Student: A phenylalanine sits at the end of a helix in this target, a Methanobrevibacter transposase, facing a 71-residue minibinder.

The target sequence is MVLKDDPIDQQLLVPIDLKNLIPDNHPCYLIQNIVERIDFTDIDDKYRFTAGAHAYSRKMLLRLVLMSSFDGGLSGREVERRSRTDIAYMYLAGMQNPDFRTINRFKVEESELIDETFKKNLFWLLKSRV

The starting binder is SKAEEEFKKDAKEAIEKIKKTEDPKERAKIAKEVYNKYKNKISLDEMSDEQMELMFEIFVLLFVKKAKKKQ

Structure prediction before any mutation:
């Protein structure tokens, strides 16, 4: 009998597409699809005037917060940690690493605007079927 | 289809339950139960627009804070 190698340190040819490593039915894919359909024009305009050129994408931050909410409402620090260690959070973060202050600020500052945008985009989703 | 009609019923019930639930962990549990029941029965790539809209509403309800309930 031949034992399998233990290839912990072996360099692998790994596609840059993290989707090959995440189960096909993971909710992160649904979150990505949902957020991609949202019109962020109003949110981006508001945030651009207040946050400056170095701000993270509002879509990316929303993806992380939606995944966090689905996972039971994680703290900003736990979301930050998972963006470095959980492949689904890494996927949703686009391999970026926003800190917990950024995540918490997004939750507080944008929650009402996102609710209004969500209601508008739900209607838009219905119209896209026409 | 029968699975599609069951999904719509379960998703609408979940939406109403989530609206009545304040604890984020319990809200997430309700959403997970619906998602887990159907994740292997309906392909995410093949979800109808209505199924997508119902899941969309569930996810946003999990995120959006509600005003304090006043008696």
């Amino acid at each position: 009998m031949v034992l399998k190698d233990d290839p912990i340190d072996q360099q692998l040819l790994v596609p840059i597409d993290l989707k090959n490593l995440i189960p096909d039915n993971h909710p992160c894919y649904l979150i990505q699809n949902i957020v991609e359909r949202i019109d962020f024009t109003d949110i981006d305009d508001k945030y651009r005037f207040t946050a400056g050129a170095h701000a993270y994408s509002r879509k990316m931050l929303l993806r992380l917060v939606l995944m966090s909410s689905f996972d039971g409402g994680l703290s900003g620090r736990e979301v930050e940690r998972r963006s470095r260690t959980d492949i689904a959070y890494m996927y949703l973060a686009g391999m970026q690493n926003p800190d917990f202050r950024t995540i918490n600020r997004f939750k507080v500052e944008e929650s009402e605007l996102i609710d209004e945008t969500f209601k508008k985009n739900l209607f838009w989703l219905l119209k896209s079927r026409v | 289809s029968k699975a599609e009609e069951e999904f719509k019923k379960d998703a609408k019930e979940a939406i109403e339950k989530i609206k009545k639930t304040e604890d984020p962990k319990e809200r997430a549990k309700i959403a997970k139960e619906v998602y887990n029941k159907y994740k292997n029965k309906i392909s995410l790539d093949e979800m109808s627009d209505e199924q997508m809209e119902l899941m969309f509403e569930i996810f946003v309800l999990l995120f959006v804070k509600k005003a304090k309930k006043k008696q």

Tutor: That is the target's F70. Every structure and outcome here is computed, not measured. Edits are always in the binder, and the residues they touch belong to the target. Each trial builds on the incumbent, the best design so far.

Student: The first trial is E53R, F59H and V60K. E53 touches L122, L125 and L126; F59 touches L30, I31, I34 and F70; V60 touches F118. Should these edits be avoided?

Tutor: Together, yes: predicted binding drops sharply, and no reliable pose emerges. Polar and charged groups probably suit this hydrophobic surface poorly.

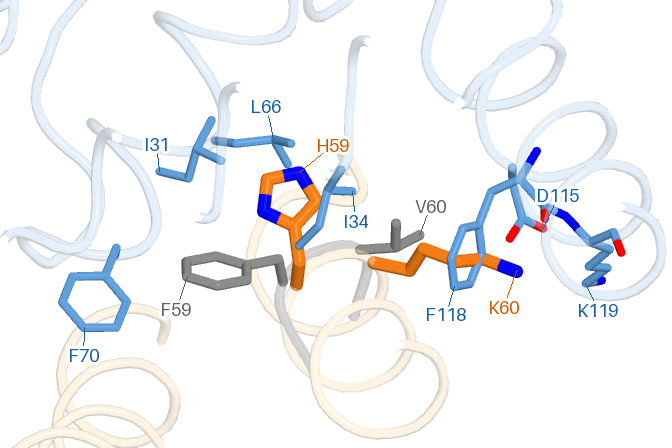
F59H and V60K, overlaid on the earlier pose near target I34, F70 and F118, with old side chains gray, new ones orange and target residues blue. Dashes in these pictures mark polar contacts in a single prediction; some don't hold up in repeat predictions, and the text doesn't count them.

Student: K25 meets G72, L44 meets L30, and F63 lies against V65, L66, S111 and I114. With K25G, L44T and F63Y, how would the binder fare?

Tutor: Likely on par with the incumbent. The tyrosine keeps much of the packing and hydrogen-bonds to K107's backbone, while the smaller residues only graze the target, perhaps offsetting that.

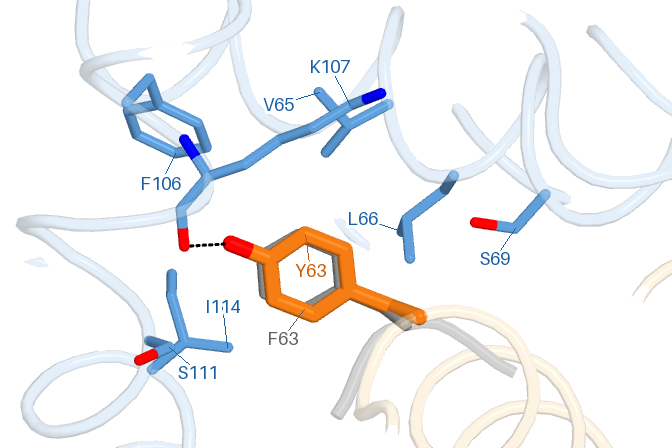
F63Y beside target V65, L66, K107 and I114.

Student: K39 touches N25, E53 the leucines, and E57 F118. True or false: K39V, E53N and E57R weaken binding.

Tutor: False; predicted binding barely shifts. The valine still meets N25, the asparagine lies against W124 and L125, and the arginine finds no lasting partner. Neither glutamate seems essential.

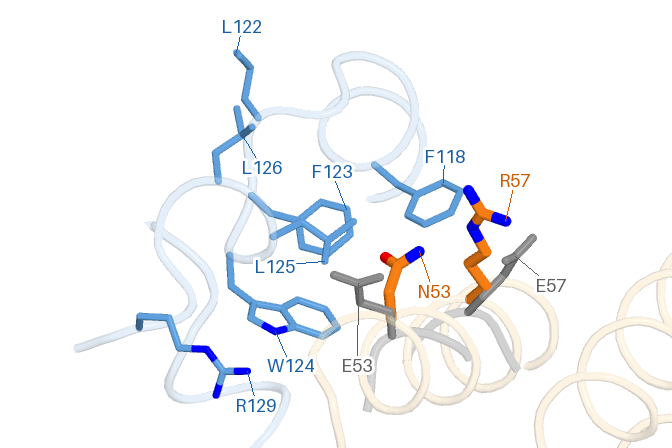
E53N and E57R near target F118, W124 and L125.

Student: Is K39S, E57W and F59V better, worse or the same? The old residues touch N25, F118 and the patch around I34, respectively.

Tutor: About the same, as modelled. The serine hardly reaches N25, but the valine packs against I31, I34, L66 and F70. The tryptophan covers L122 and L125, possibly compensating for the lost ring.

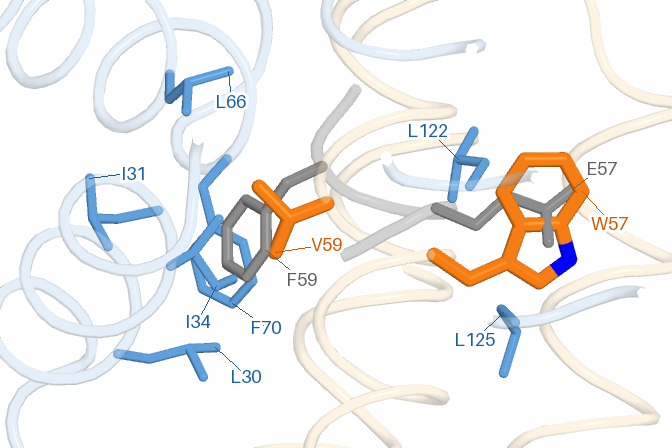
F59V and E57W with target I34, F70, L122 and L125.

Student: Y35 hydrogen-bonds to N25's backbone and touches P27, L30 and F70. F56 contacts I34, I38, F118, N121 and L122, and V60 contacts F118. Would you expect Y35M, F56E and V60L to help?

Tutor: No, they should greatly hinder engagement; no convincing pose remains. Burying glutamate among hydrophobic residues is a plausible cause, as is losing the tyrosine's hydrogen bond.

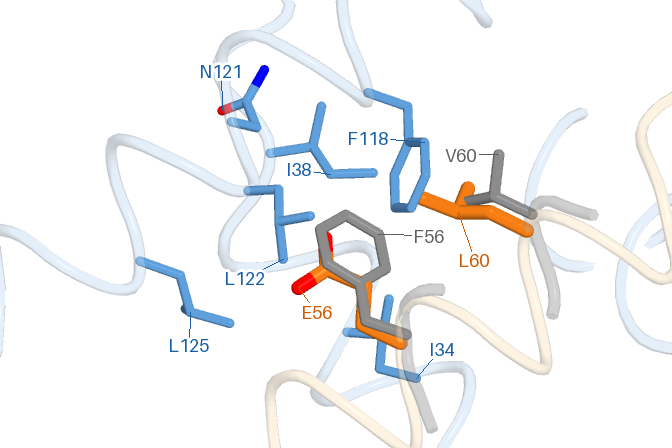
F56E and V60L, overlaid on the earlier pose near target I34, F118 and L122.

Student: K32 touches F70, V60 F118, and V64 D115. Tell me what K32R, V60I and V64F do to affinity.

Tutor: They leave predicted affinity about unchanged. The arginine hydrogen-bonds to F70's backbone, the isoleucine adds L122, and the phenylalanine adds F118. Extra contacts need not bring a gain.

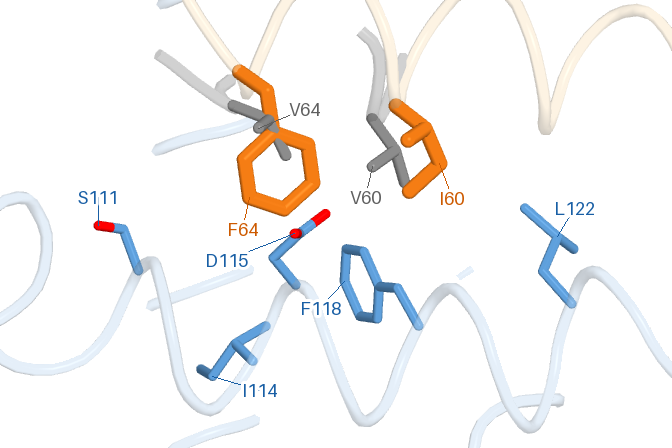
V64F and V60I beside target D115, F118 and L122.

Student: Should K32Y, F56L and F59L be avoided? K32 rests on F70, and both helix 3 rings share I34.

Tutor: As a set, yes; computed binding falls steeply. The tyrosine keeps F70, but the binder's L56 holds only I34 and F118, and its L59 only I31 and F70. Shrinking both rings together may leave the interface underfilled.

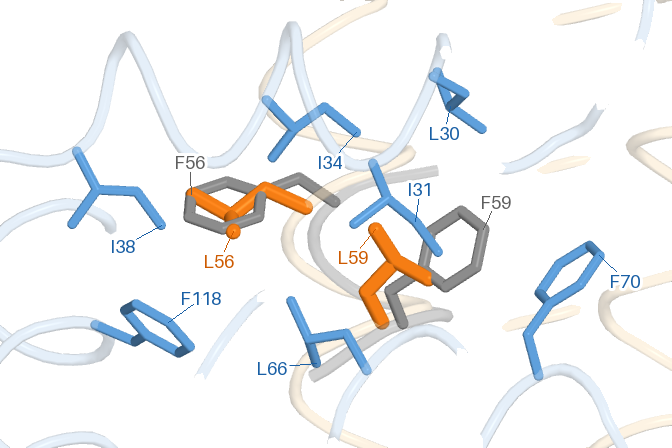
F56L and F59L with target I31, I34, F70 and F118.

Student: How would K32E, L44R and F63H fare? They replace residues touching F70, L30 and the patch around V65, respectively.

Tutor: Likely far worse than the incumbent, with no dependable pose. Each puts a charged or polar group against hydrophobic surface, and the blame can't be divided.

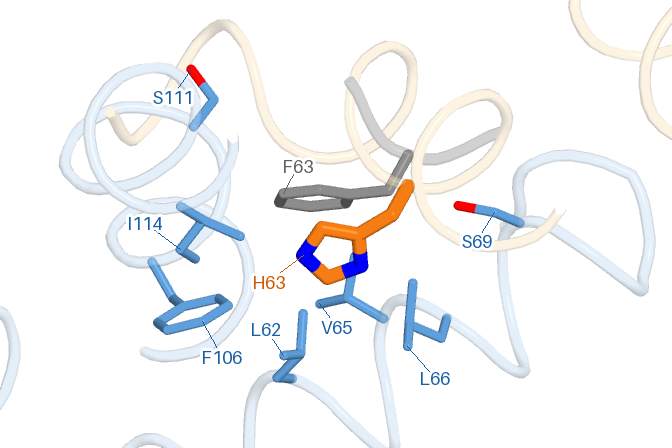
F63H, overlaid on the earlier pose near target V65, L66 and I114.

Student: E53 touches the leucines and hydrogen-bonds to L126's backbone, F56 spans I34 to F118, and the binder's K70 has no steady partner. True or false: E53G, F56M and K70E weaken binding.

Tutor: False; predicted binding strengthens, and this becomes the incumbent. The methionine packs against I34 and L125, the glycine skims the leucines, and the new glutamate stays free. The binder's D49 gains L125, and its M52 gains R37. Less bulk and a flexible side chain may let helix 3 settle differently, though no edit is isolated.

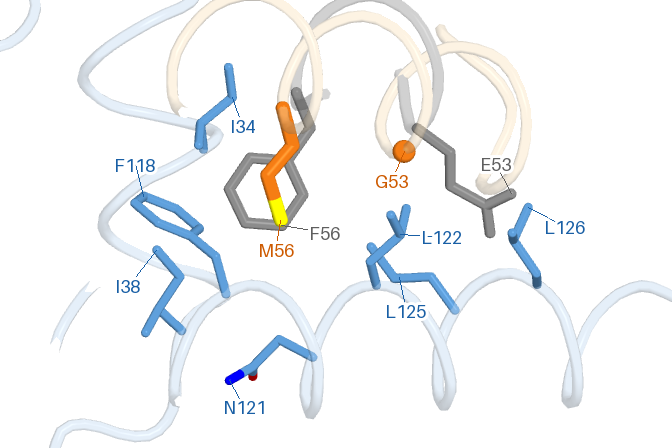
F56M and E53G near target I34, L122 and L125.

Student: M47 grazes L30, M52 touches L30, I34 and R37, and K68 is free. Is M47I, M52F and K68E better, worse or the same?

Tutor: The same, by prediction. The ring adds N33 and L125 while the other new residues stay clear. The binder's M56 loses L125, so packing may simply be redistributed.

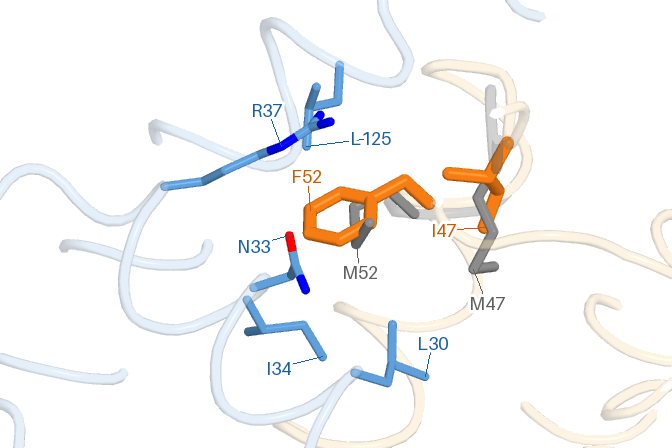
M52F and M47I near target L30, I34 and R37.

Student: A28 touches F70, while K68 and Q71 have no steady contacts. Would you expect A28L, K68Q and Q71V to help?

Tutor: No, they should hinder engagement badly. The leucine still meets F70 and the tail edits stay unengaged, but the binder's A31 loses F70 and its Y35 loses a hydrogen bond to H26. Bulk at 28 probably displaces helix 2.

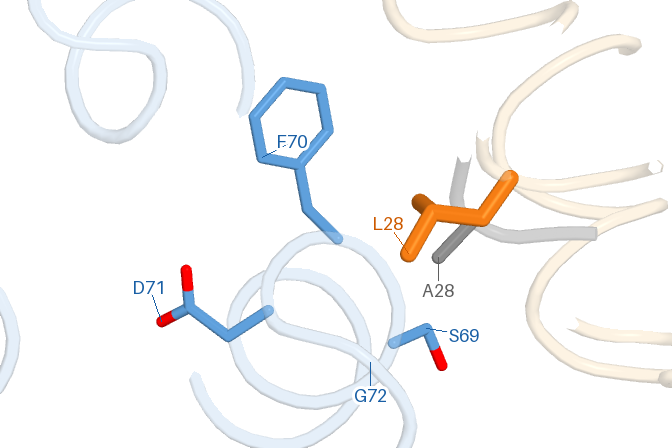
A28L beside target F70 and G72.

Student: Y35 hydrogen-bonds to the backbone of N25 and H26, E57 touches L122, and the binder's L62 touches S69 and F70. What do Y35A, E57S and L62I do to affinity?

Tutor: They lower predicted affinity greatly. The isoleucine keeps its partners and the serine brushes L122, but the alanine retains only F70. Losing the tyrosine's hold on that loop is the likeliest explanation.

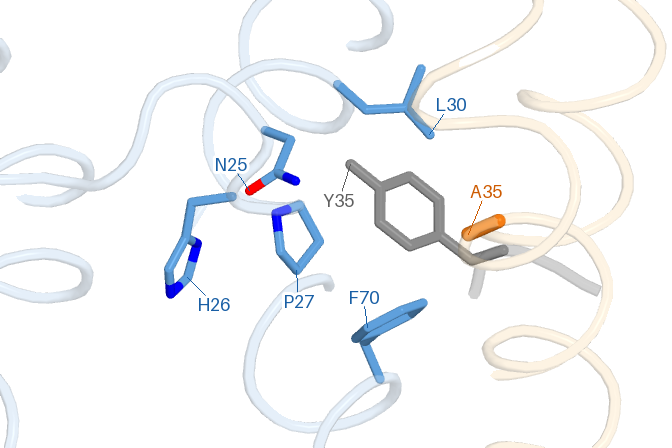
Y35A near target N25, H26, P27 and F70.

Student: A28 touches F70, G53 skims L122 and L125, and F59 contacts L30, I31, I34, L66 and F70. Should A28V, G53L and F59M be avoided?

Tutor: Together, yes; modelled binding drops heavily. The leucine packs against L122, L125 and L126, but the methionine keeps only I34 and F70. The valine moves to G72 and the binder's A31 again loses F70, suggesting crowding at 28.

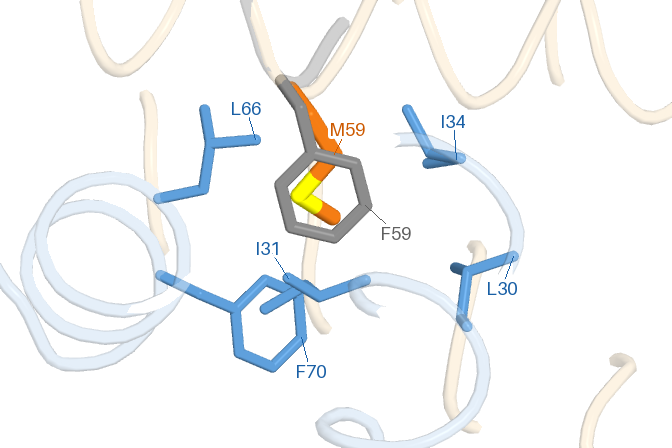
F59M among target L30, I31, I34, L66 and F70.

Student: L44 grazes L30 and N33, F63 contacts V65, L66, K107, S111 and I114, and V64 touches D115. How would L44V, F63A and V64F fare?

Tutor: Likely better, and this becomes the incumbent. The valine packs against L30 and N33. The alanine makes only light contact, while the new ring covers the target's L62, V65, S111 and I114. V64F appeared in a neutral trial with the binder's F63 present, so vacating that space may be what lets it in.

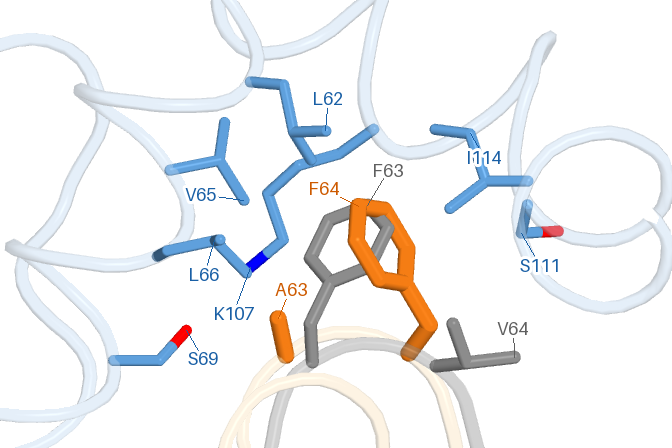
F63A and V64F beside target L62, V65, S111 and I114.

Student: The binder's K25 grazes G72, its L62 touches S69 and F70, and its F64 covers that patch. True or false: K25E, L62F and F64A weaken binding.

Tutor: True; predicted binding is much weaker, and the pose is uncertain. Alanines at both 63 and 64 would leave the patch bare, and a ring at 62 may crowd the target's F70.

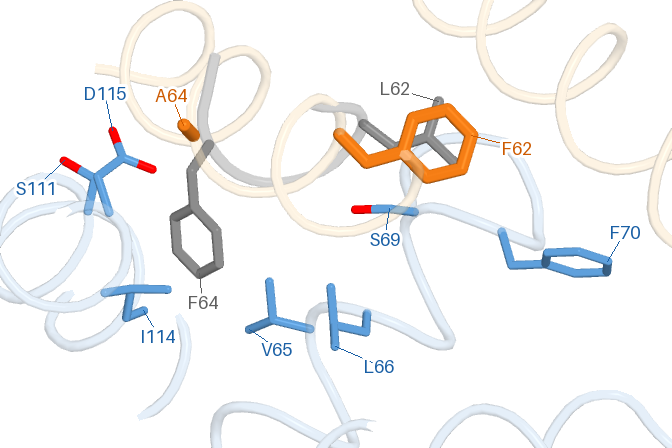
F64A and L62F near target V65, F70 and I114.

Student: E50 forms a salt bridge with R129, M56 touches I34, F118 and L125, and A63 skims V65 and L66. Is E50W, M56R and A63E better, worse or the same?

Tutor: Far worse in the prediction, which offers no trustworthy pose. The edits remove a salt bridge and would place charges against hydrophobic surface; either could matter.

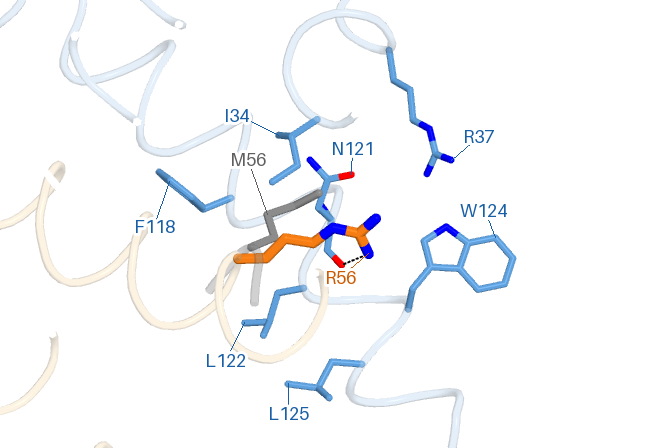
M56R near target I34, F118 and L125.

Student: A28 touches F70, M52 contacts L30, N33, I34 and R37, and G53 skims the leucines. Would you expect A28S, M52F and G53A to help?

Tutor: No, predicted engagement seems unaffected. The serine hydrogen-bonds to the backbone of F70 and G72, the ring keeps methionine's partners, and the alanine meets L122 and L126. Small residues apparently fit at 28 and 53.

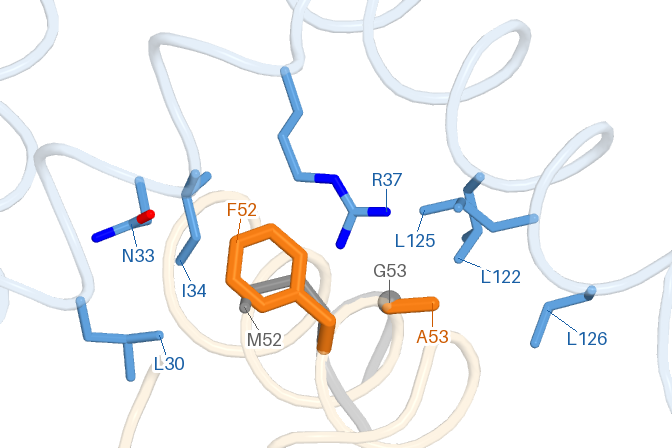
M52F and G53A near target I34, R37, L122 and L126.

Student: The binder's E50 pairs with R129, its V60 touches F118, and its L62 touches S69 and F70. What do E50D, V60A and L62Y do to affinity?

Tutor: They lower predicted affinity sharply, leaving no credible pose. Aspartate may fall short of R129, alanine may uncover F118, and tyrosine may be too bulky.

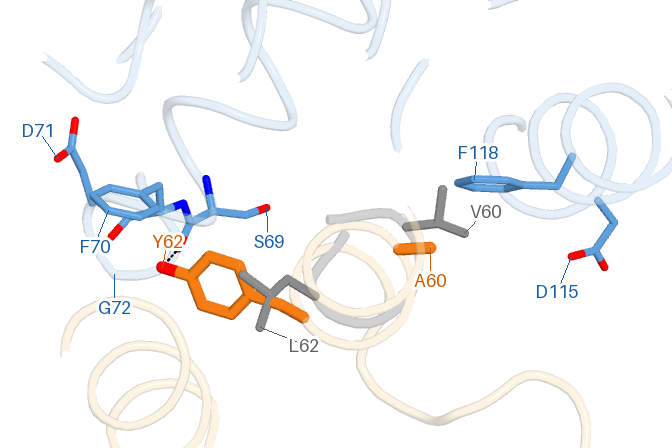
L62Y and V60A near target S69, F70 and F118.

Student: V44 touches L30 and N33, D49 pairs with R37 and touches L125, and F64 covers the V65 patch. Should V44R, D49L and F64W be avoided?

Tutor: As a group, yes; predicted binding drops, though not drastically. The tryptophan adds F106, F118 and a hydrogen bond to K107's backbone. The arginine trades its packing for a salt bridge with D24, and the leucine keeps L125 but loses R37. Those losses may outweigh the gains.

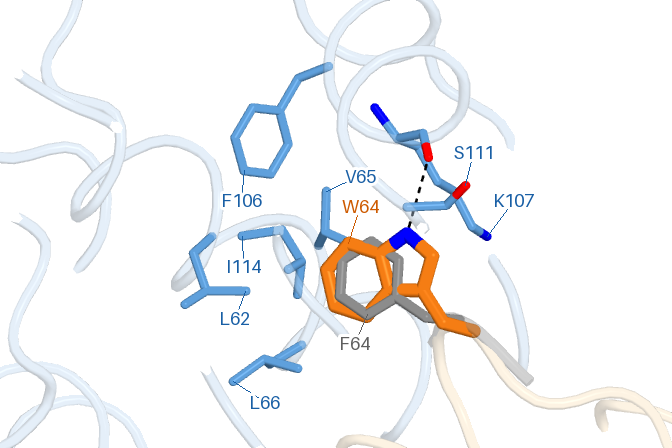
F64W among target V65, F106, K107 and I114.

Student: Which design is best overall?

Tutor: The one carrying L44V, E53G, F56M, F63A, V64F and K70E, which has a confidently modelled interface and is predicted to bind better than the start.

Its sequence is SKAEEEFKKDAKEAIEKIKKTEDPKERAKIAKEVYNKYKNKISVDEMSDEQMGLMMEIFVLLAFKKAKKEQ

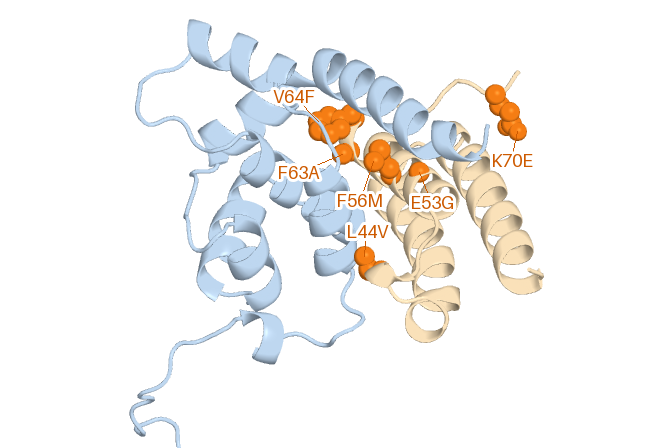
The final complex, with the target pale blue, the binder pale orange and changed side chains as orange spheres.

Student: What does this target want from a binder?

Tutor: The predictions favor a hydrophobic helix 3 face: methionine at 56 against I34, F118 and L125, phenylalanine at 59 between L30 and F70, valine or isoleucine at 60, and leucine at 62. The V65 and I114 patch seems to need a ring, best supplied by phenylalanine at 64 beside alanine at 63.

Around that core, they favor tyrosine at 35 for the N25 and H26 backbone, small residues at 28 and 53, valine at 44, and acids at 49 and 50 facing R37 and R129. They disfavor charges in the core, bulk beside the target's F70, and leaving hydrophobic patches uncovered. Since the edits came in groups, each preference remains an inference.